Biochemist: Which surface does the binder cover? The target is a DUF3060 domain-containing protein from Sphingobacterium, possibly just one domain of it.

Target sequence: MKKITAVLCSMTMLLGAGVYVKANDNTDGLRHSMVQKQGKEIKVSGKGNTRTIKCTGTETVSVEGMDNKVTIVGKCAKLEVEGKSNTVKAEKVGKISIEGAENMVNADQVETISIEGMKNHVHYKKSSSKSGDADVTTEGIDNMVMKMK

Starting minibinder: SNEMRLVNLGRYMQKLLNTPVSKERLEIYIDEIGKTLAEIKKSDKDPKVQEMVKELEVMLKQLKEKAAQ

Backbone model:
């Protein structure tokens, strides 16, 4: 629960003082909000699916299940992978989040990586941080994050 | 080292016992944990490592019980 920075806390009071109401997530229409935008969620679920997904900057791609192979072109805000033996190849992702076993993500660029589980791998080439390294958190066993090049 | 792997695995298993986790997810982890413990038990005969495996096998039974609920 975000107590301090609940967009609602400051925005609702301050927006009631003449600024903006909080944008609602809408599948067909984009709301014009100066605070925060939520993008589409694109879900791949099940077993053995092969999909190519195009992102345009704000999307969350969720891969859930087993043995799915997903290719992502463009820039996504977030990639979530849950389950077993899923493989994702992506170009640019803001945050990668993995939970499960034996999942593999290859990304050209990523800023934040969070892994929970066993034998999950993330390979990436660069990050926009000063060091060029993604911010990585791992929990579990035998997970690996490797910067290529 | 296997000793460090088993320390980290034990910590993660304790988290799985103490937090809400779906049955499907627990079954994935139980399967992978069982394979890892069996591999280490067979390949690393260090008495300390063997004792740690034995302790984690007890925790694995607790995880199986949780998944059955």

Structural biologist: It covers neighbouring strands and their adjoining loops. On the target, E82, E99, E116 and E139 form an acidic row beside the glycines G83, G100, G117 and G140. The loops also offer hydrophobic M118 and I141 and charged K84, E102, K119 and D142. The binder meets this surface with its first two helices. All structures and binding effects here come from computation, not from measurement.

Biochemist: Each design is compared with the template, the best so far, beginning with the starting sequence. What does D31Q+E32T do?

Structural biologist: Predicted affinity decreases. On helix 2, the binder's D31 forms a salt bridge with the target's K84, and E32 with K84 and K119. Q31 offers only a hydrogen bond, while T32 just rests against the target's A101 and M118. The binder's T36 gains a hydrogen bond to K119, but that apparently cannot replace the charge pairing.

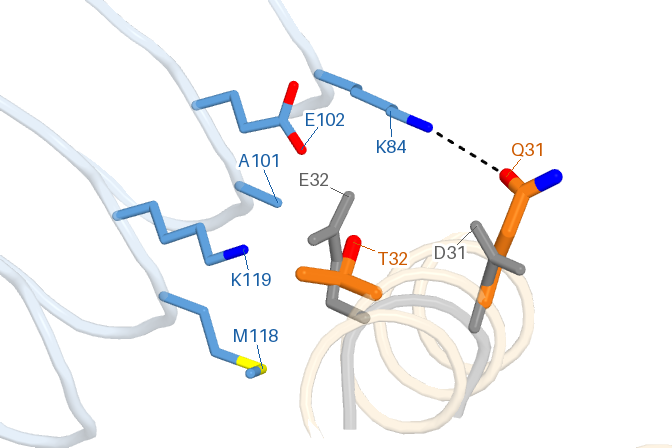
D31Q+E32T near the target's K84, M118 and K119, with old side chains gray, new ones orange and target residues blue. Here and below, any dashes link polar atoms that lie close in one sampled model; only those that persist from model to model count as bonds in the text.

Biochemist: And R25L+Y29H, on the same helix?

Structural biologist: It comes out ahead in the prediction and becomes the template. L25 gives up arginine's salt bridges to the target's E82 and E99 but still lies against both. H29 lacks tyrosine's hydrogen bond to the target's G100 backbone, and the binder's Y12 loses its bond to E116. These losses don't explain the gain, though exposed salt bridges can be worth little once the cost of shedding water is paid.

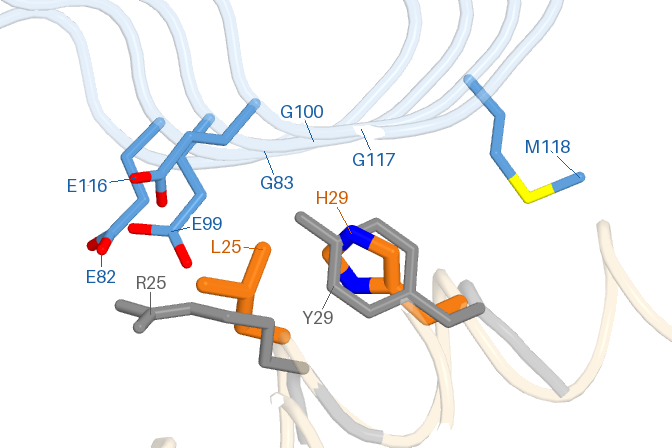
R25L+Y29H with the target's E82, E99, G100 and G117.

Biochemist: With that template, what about K15H+I33L?

Structural biologist: It is predicted to impair binding greatly. K15, on helix 1, pairs with the target's E116 and E139, whereas the shorter, mostly neutral histidine only grazes E116. L33 touches the target's M118 as isoleucine does, so the lost charge is the likelier cause.

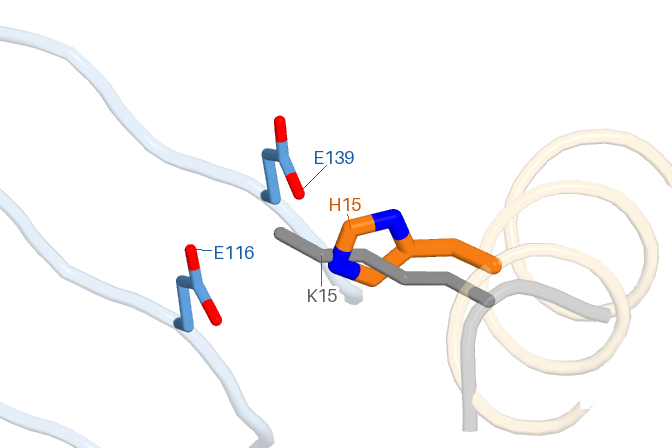
K15H beside the target's E116 and E139.

Biochemist: How does H29Y+D46E fare?

Structural biologist: Predicted affinity increases, and both substitutions are carried forward. Histidine makes only glancing contact, while the restored tyrosine lies over the target's G100 and G117 and hydrogen-bonds to the G100 backbone. Glycines leave the backbone open to a flat ring. Binder position 46, in a loop, has no lasting target contact either way, so tyrosine probably accounts for the gain.

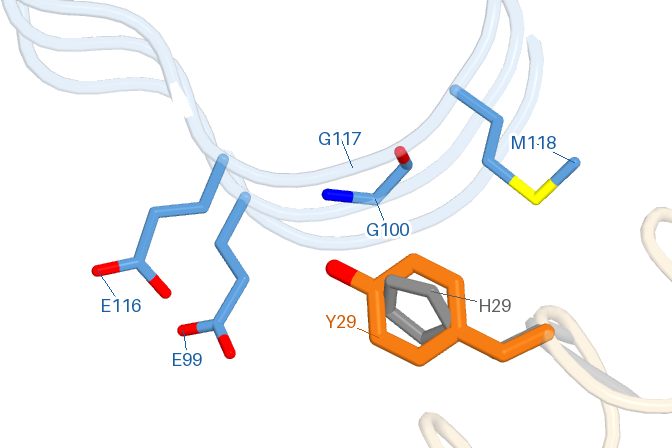
H29Y beside the target's E99, G100 and G117.

Biochemist: The template now carries R25L+D46E. What happens with L25A+E32D?

Structural biologist: The design is far inferior by the score. Alanine is too short to keep leucine's contact with the target's E82 and E99. D32 pairs with the target's K84 instead of K119 and leaves A101, while staying near the like-charged E102. Either shortening could contribute.

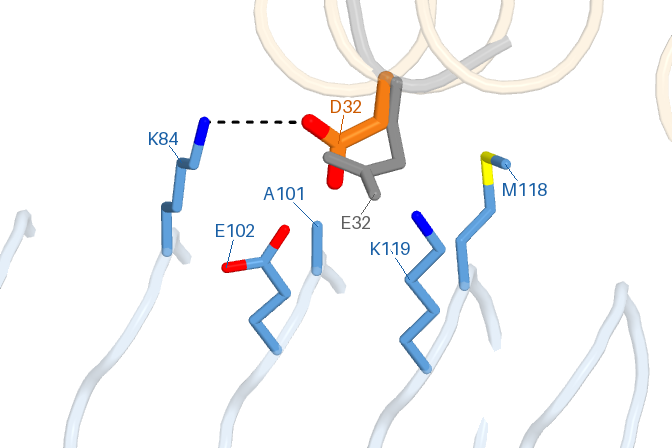
E32D among the target's K84, A101, E102 and K119.

Biochemist: What about S22L+K35H?

Structural biologist: Predicted affinity decreases sharply. Binder position 22, in the loop before helix 2, only brushes the target's E82 with either side chain. H35 removes a positive charge near the target's K84, which looks favorable on paper, and makes no lasting contact. The contacts don't explain this result.

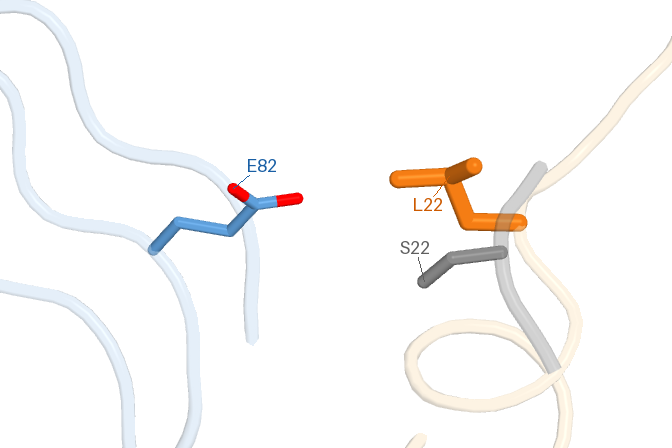
S22L near the target's E82.

Biochemist: And R5Y+Y29F?

Structural biologist: It comes out behind in the prediction. On helix 1, Y5 replaces a salt bridge to the target's D142 with a hydrogen bond and leans on I141, which the binder's L9 no longer touches. F29 still covers the target's glycines and reaches M118, but has no hydroxyl for the G100 backbone. Extra packing seems not to repay the weakened polar interactions.

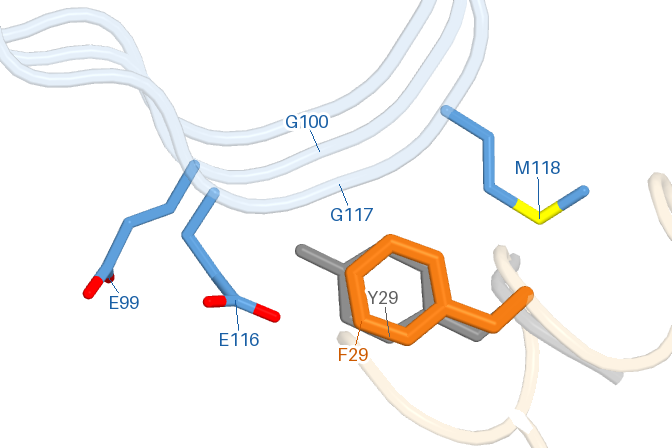
Y29F beside the target's G100, G117 and M118.

Biochemist: What does K15R+L25T give?

Structural biologist: It is predicted to be very harmful. R15 preserves lysine's salt bridges to the target's E116 and E139 and adds packing against E139. The short, branched T25 hardly reaches the target's E82 and E99, making position 25 the more obvious suspect.

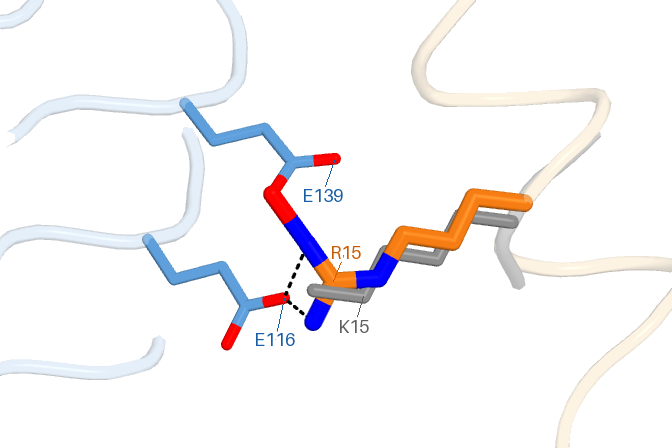
K15R with the target's E116 and E139.

Biochemist: How about N8S+E32D?

Structural biologist: Predicted affinity decreases. Binder position 8, on helix 1, merely skims the target's G140 and I141 before and after. D32 keeps the salt bridge to the target's K119 this time but again loses A101, so glutamate's length may matter. The drop is smaller than with L25A+E32D, suggesting that alanine adds a cost of its own.

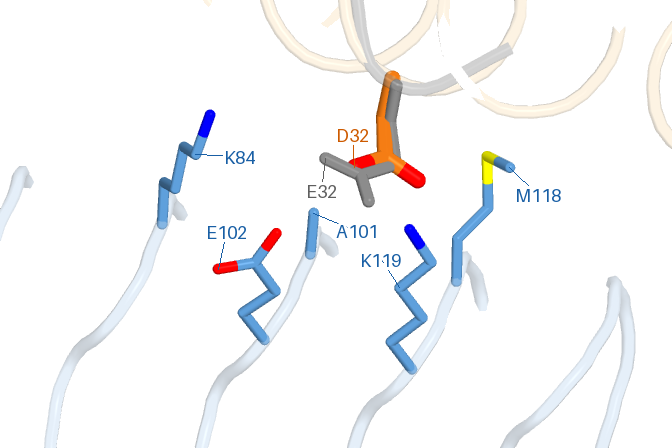
E32D beside the target's A101, M118 and K119.

Biochemist: And I33L+T36V, further along helix 2?

Structural biologist: This design is inferior by the score. L33 keeps contact with the target's M118, and V36 settles against it where threonine is only marginally involved. The binder also shifts on the target, so perhaps the new shapes fit less well. The milder loss than with K15H+I33L supports the suspicion about histidine there.

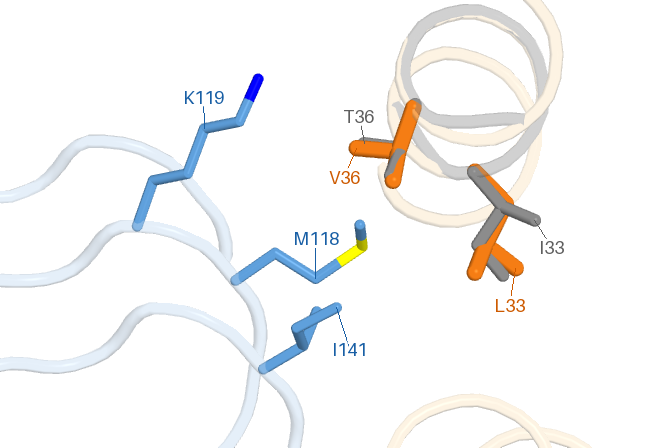
I33L+T36V near the target's M118, K119 and I141, with the old binder overlaid on the new pose.

Biochemist: What is the outcome for K15R+E32F?

Structural biologist: It is predicted to impair binding. R15 again holds the target's E116 and E139. F32 lies against the target's M118 and K119 but cannot form glutamate's salt bridge, and the binder's D31 loses its pairing with K84. Although the binder's Y12 and Y29 gain contact with M118, this lysine-bearing edge seems to prefer acids.

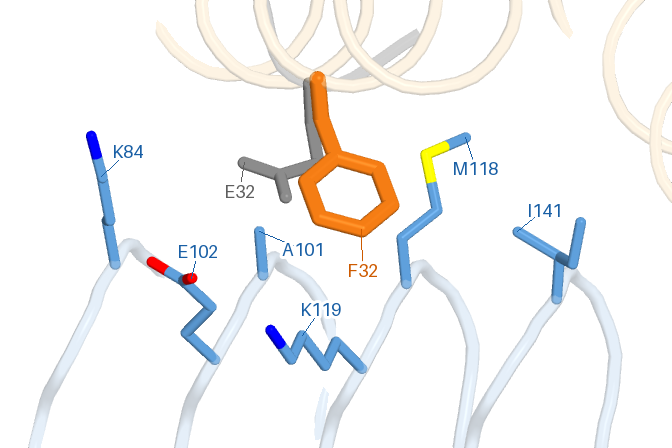
E32F among the target's K84, M118 and K119.

Biochemist: What about Y29K+D31G?

Structural biologist: It falls behind in the prediction. K29 forms salt bridges with the target's E99 and E116 but abandons the glycine patch and the backbone hydrogen bond. G31 loses the target's K84 and may also loosen the helix. Even with a new bridge from the binder's K35 to the target's E102, added charge pairs evidently don't compensate.

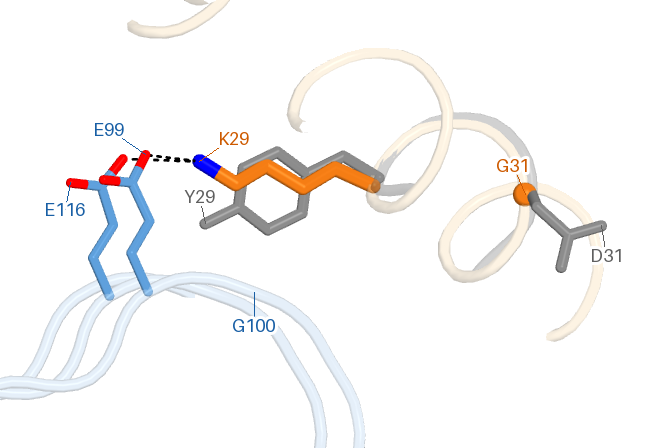
Y29K+D31G with the target's E99, G100 and E116, the old binder superposed on the new pose.

Biochemist: How does L9V+L25N do?

Structural biologist: Predicted affinity decreases steeply. On helix 1, L9 spans the target's M118 and I141, while the shorter valine reaches only I141. The binder's Y12 also gains I141 but loses the target's G117 and E139. N25 swaps leucine's packing for hydrogen bonds to the target's E82 and E99. Poorer nonpolar coverage at either position could be responsible.

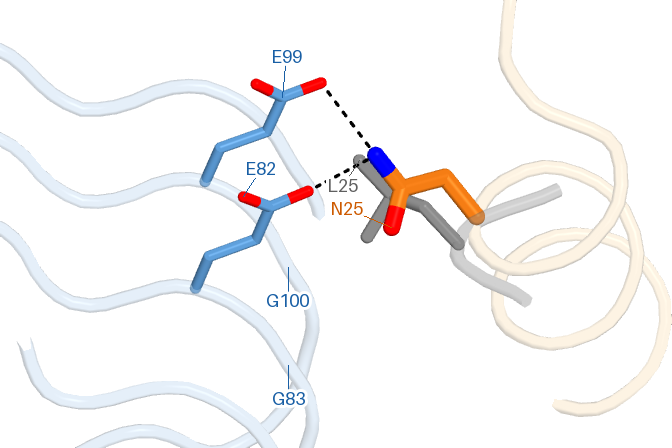
L25N beside the target's E82 and E99.

Biochemist: And R5S+L25Y?

Structural biologist: It comes out far behind in the prediction, with no reliable placement of the binder, so the new contacts can't be read. Serine cannot reproduce arginine's salt bridge to the target's D142, and tyrosine may be too bulky beside E82 and E99, but both explanations are conjecture.

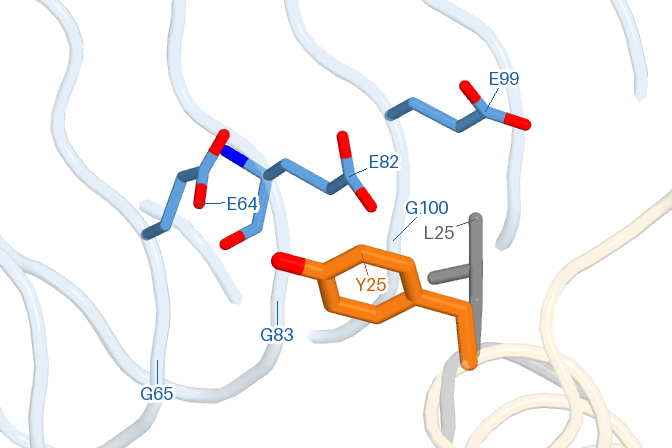
L25Y near the target's E82, G83 and E99, with the variant overlaid on the earlier design's pose.

Biochemist: What happens with R5H+I33Y?

Structural biologist: It is predicted to be severely harmful, and again the binding geometry is uncertain. Histidine is a poor stand-in for arginine opposite the target's D142, and a large ring might crowd M118 where isoleucine fits. The two effects can't be separated.

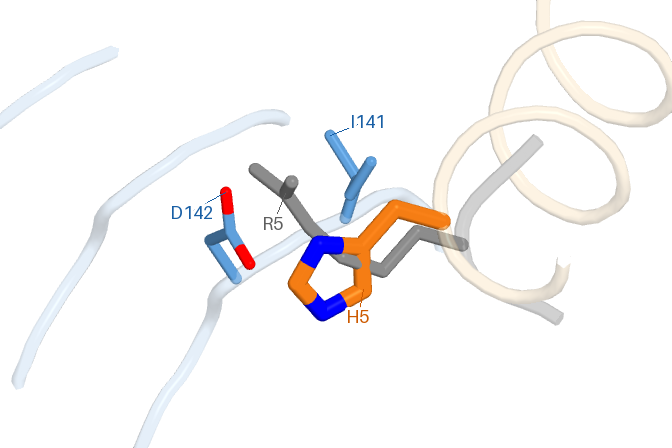
R5H with the target's I141 and D142.

Biochemist: And L25R+E32Q?

Structural biologist: Predicted affinity decreases greatly. The returning R25 pairs with the target's E99 but lacks leucine's packing. Q32 turns a likely repulsion from the target's E102 into a hydrogen bond, yet gives up the salt bridge to K119. The binder's K15 also loses its bridge to E116. Relieving the like-charge contact apparently cannot offset all that.

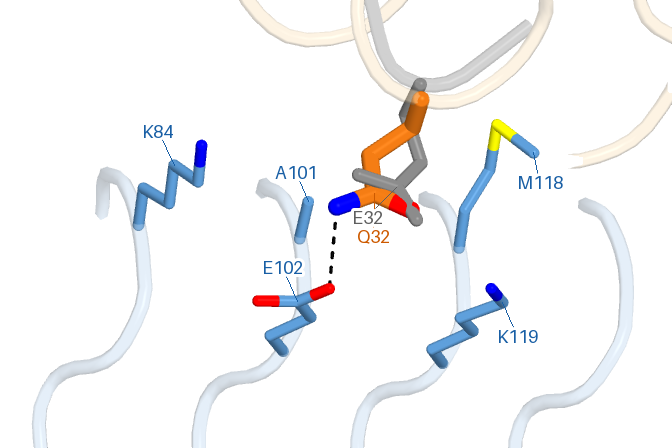
E32Q among the target's A101, E102, M118 and K119.

Biochemist: What does L25S+I33V do?

Structural biologist: It is markedly inferior by the score. Serine leaves the target's E99 and scarcely meets E82, while V33 still contacts M118. That fits the alanine and threonine designs, where a small residue 25 also loses its packing, although the smaller valine may share the cost.

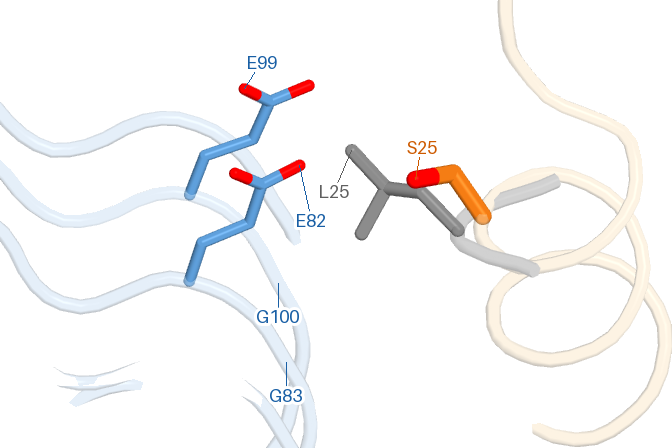
L25S near the target's E82 and E99.

Biochemist: How about N8Y+L25H?

Structural biologist: It is predicted to impair binding substantially. Despite its size, Y8 only grazes the target's G140. H25 touches and hydrogen-bonds to the target's E99 but loses E82. As with asparagine, a hydrogen bond here seems a poor exchange for leucine's fit, though Y8 may contribute.

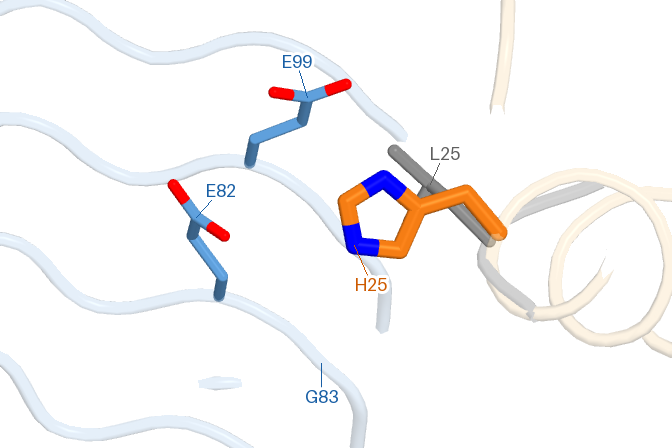
L25H beside the target's E82, G83 and E99, with the old binder overlaid on the new pose.

Biochemist: And L9F+Y29R?

Structural biologist: It lands far behind in the prediction, without a trustworthy arrangement of the complex. Phenylalanine may overfill leucine's place against the target's M118 and I141, and arginine removes the ring lying over G100 and G117. Neither explanation can be checked against contacts.

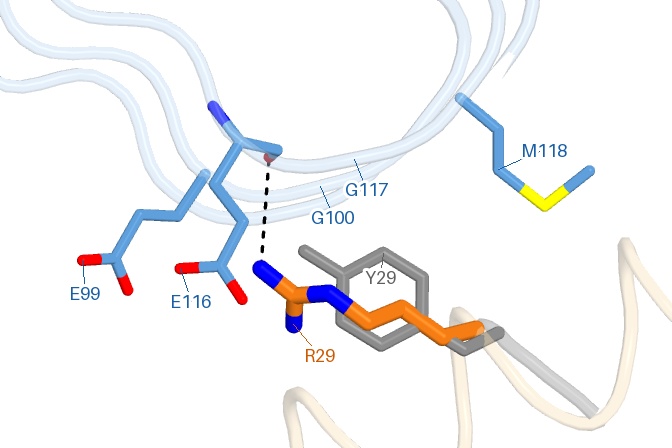
Y29R with the target's E99, G100, E116 and G117.

Biochemist: Which design is best overall?

Structural biologist: The template carrying R25L+D46E, which is far superior to the start by the score and has a confidently modelled interface. Since E46 makes no lasting target contact, L25 is the likelier source of the gain, though no design isolates it.

Final sequence: SNEMRLVNLGRYMQKLLNTPVSKELLEIYIDEIGKTLAEIKKSDKEPKVQEMVKELEVMLKQLKEKAAQ

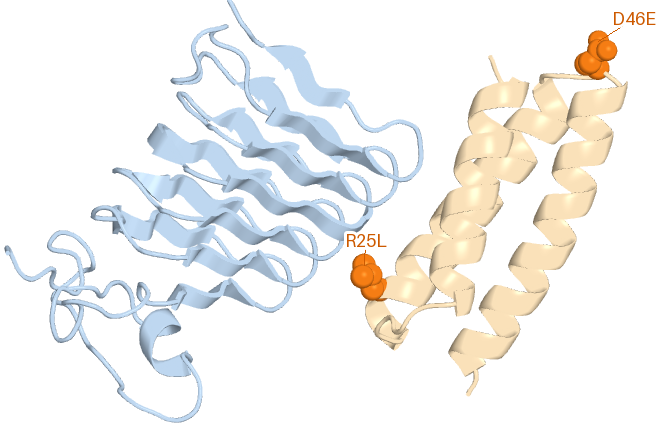
The whole final complex, with the target pale blue, the binder pale orange and the side chains that differ from the start as orange spheres.

Biochemist: So what does this target want from a binder?

Structural biologist: With substitutions always paired, each preference is an inference. The predictions favor a medium-sized nonpolar side chain at binder position 25, with leucine lying against the target's E82 and E99, probably along their carbon stems. They favor tyrosine at 29, covering the target's G100 and G117 and bonding to the backbone. The binder's L9 and I33 fit the hydrophobic patch around M118, while Y12 and I28, never varied, cover further glycine-rich surface.

Around that core, the predictions favor complementary charges: the binder's R5 for the target's D142, K15 for E116 and E139, D31 for K84, and full-length E32 for K119. They argue against small, polar or aromatic replacements at 25, losing the ring or hydroxyl at 29, resizing 9 or 33, and neutralizing those charged partners. An acidic neighbour alone is no reason to choose a basic residue, because at 25 and 29 the favored side chains are uncharged ones that fit the surface.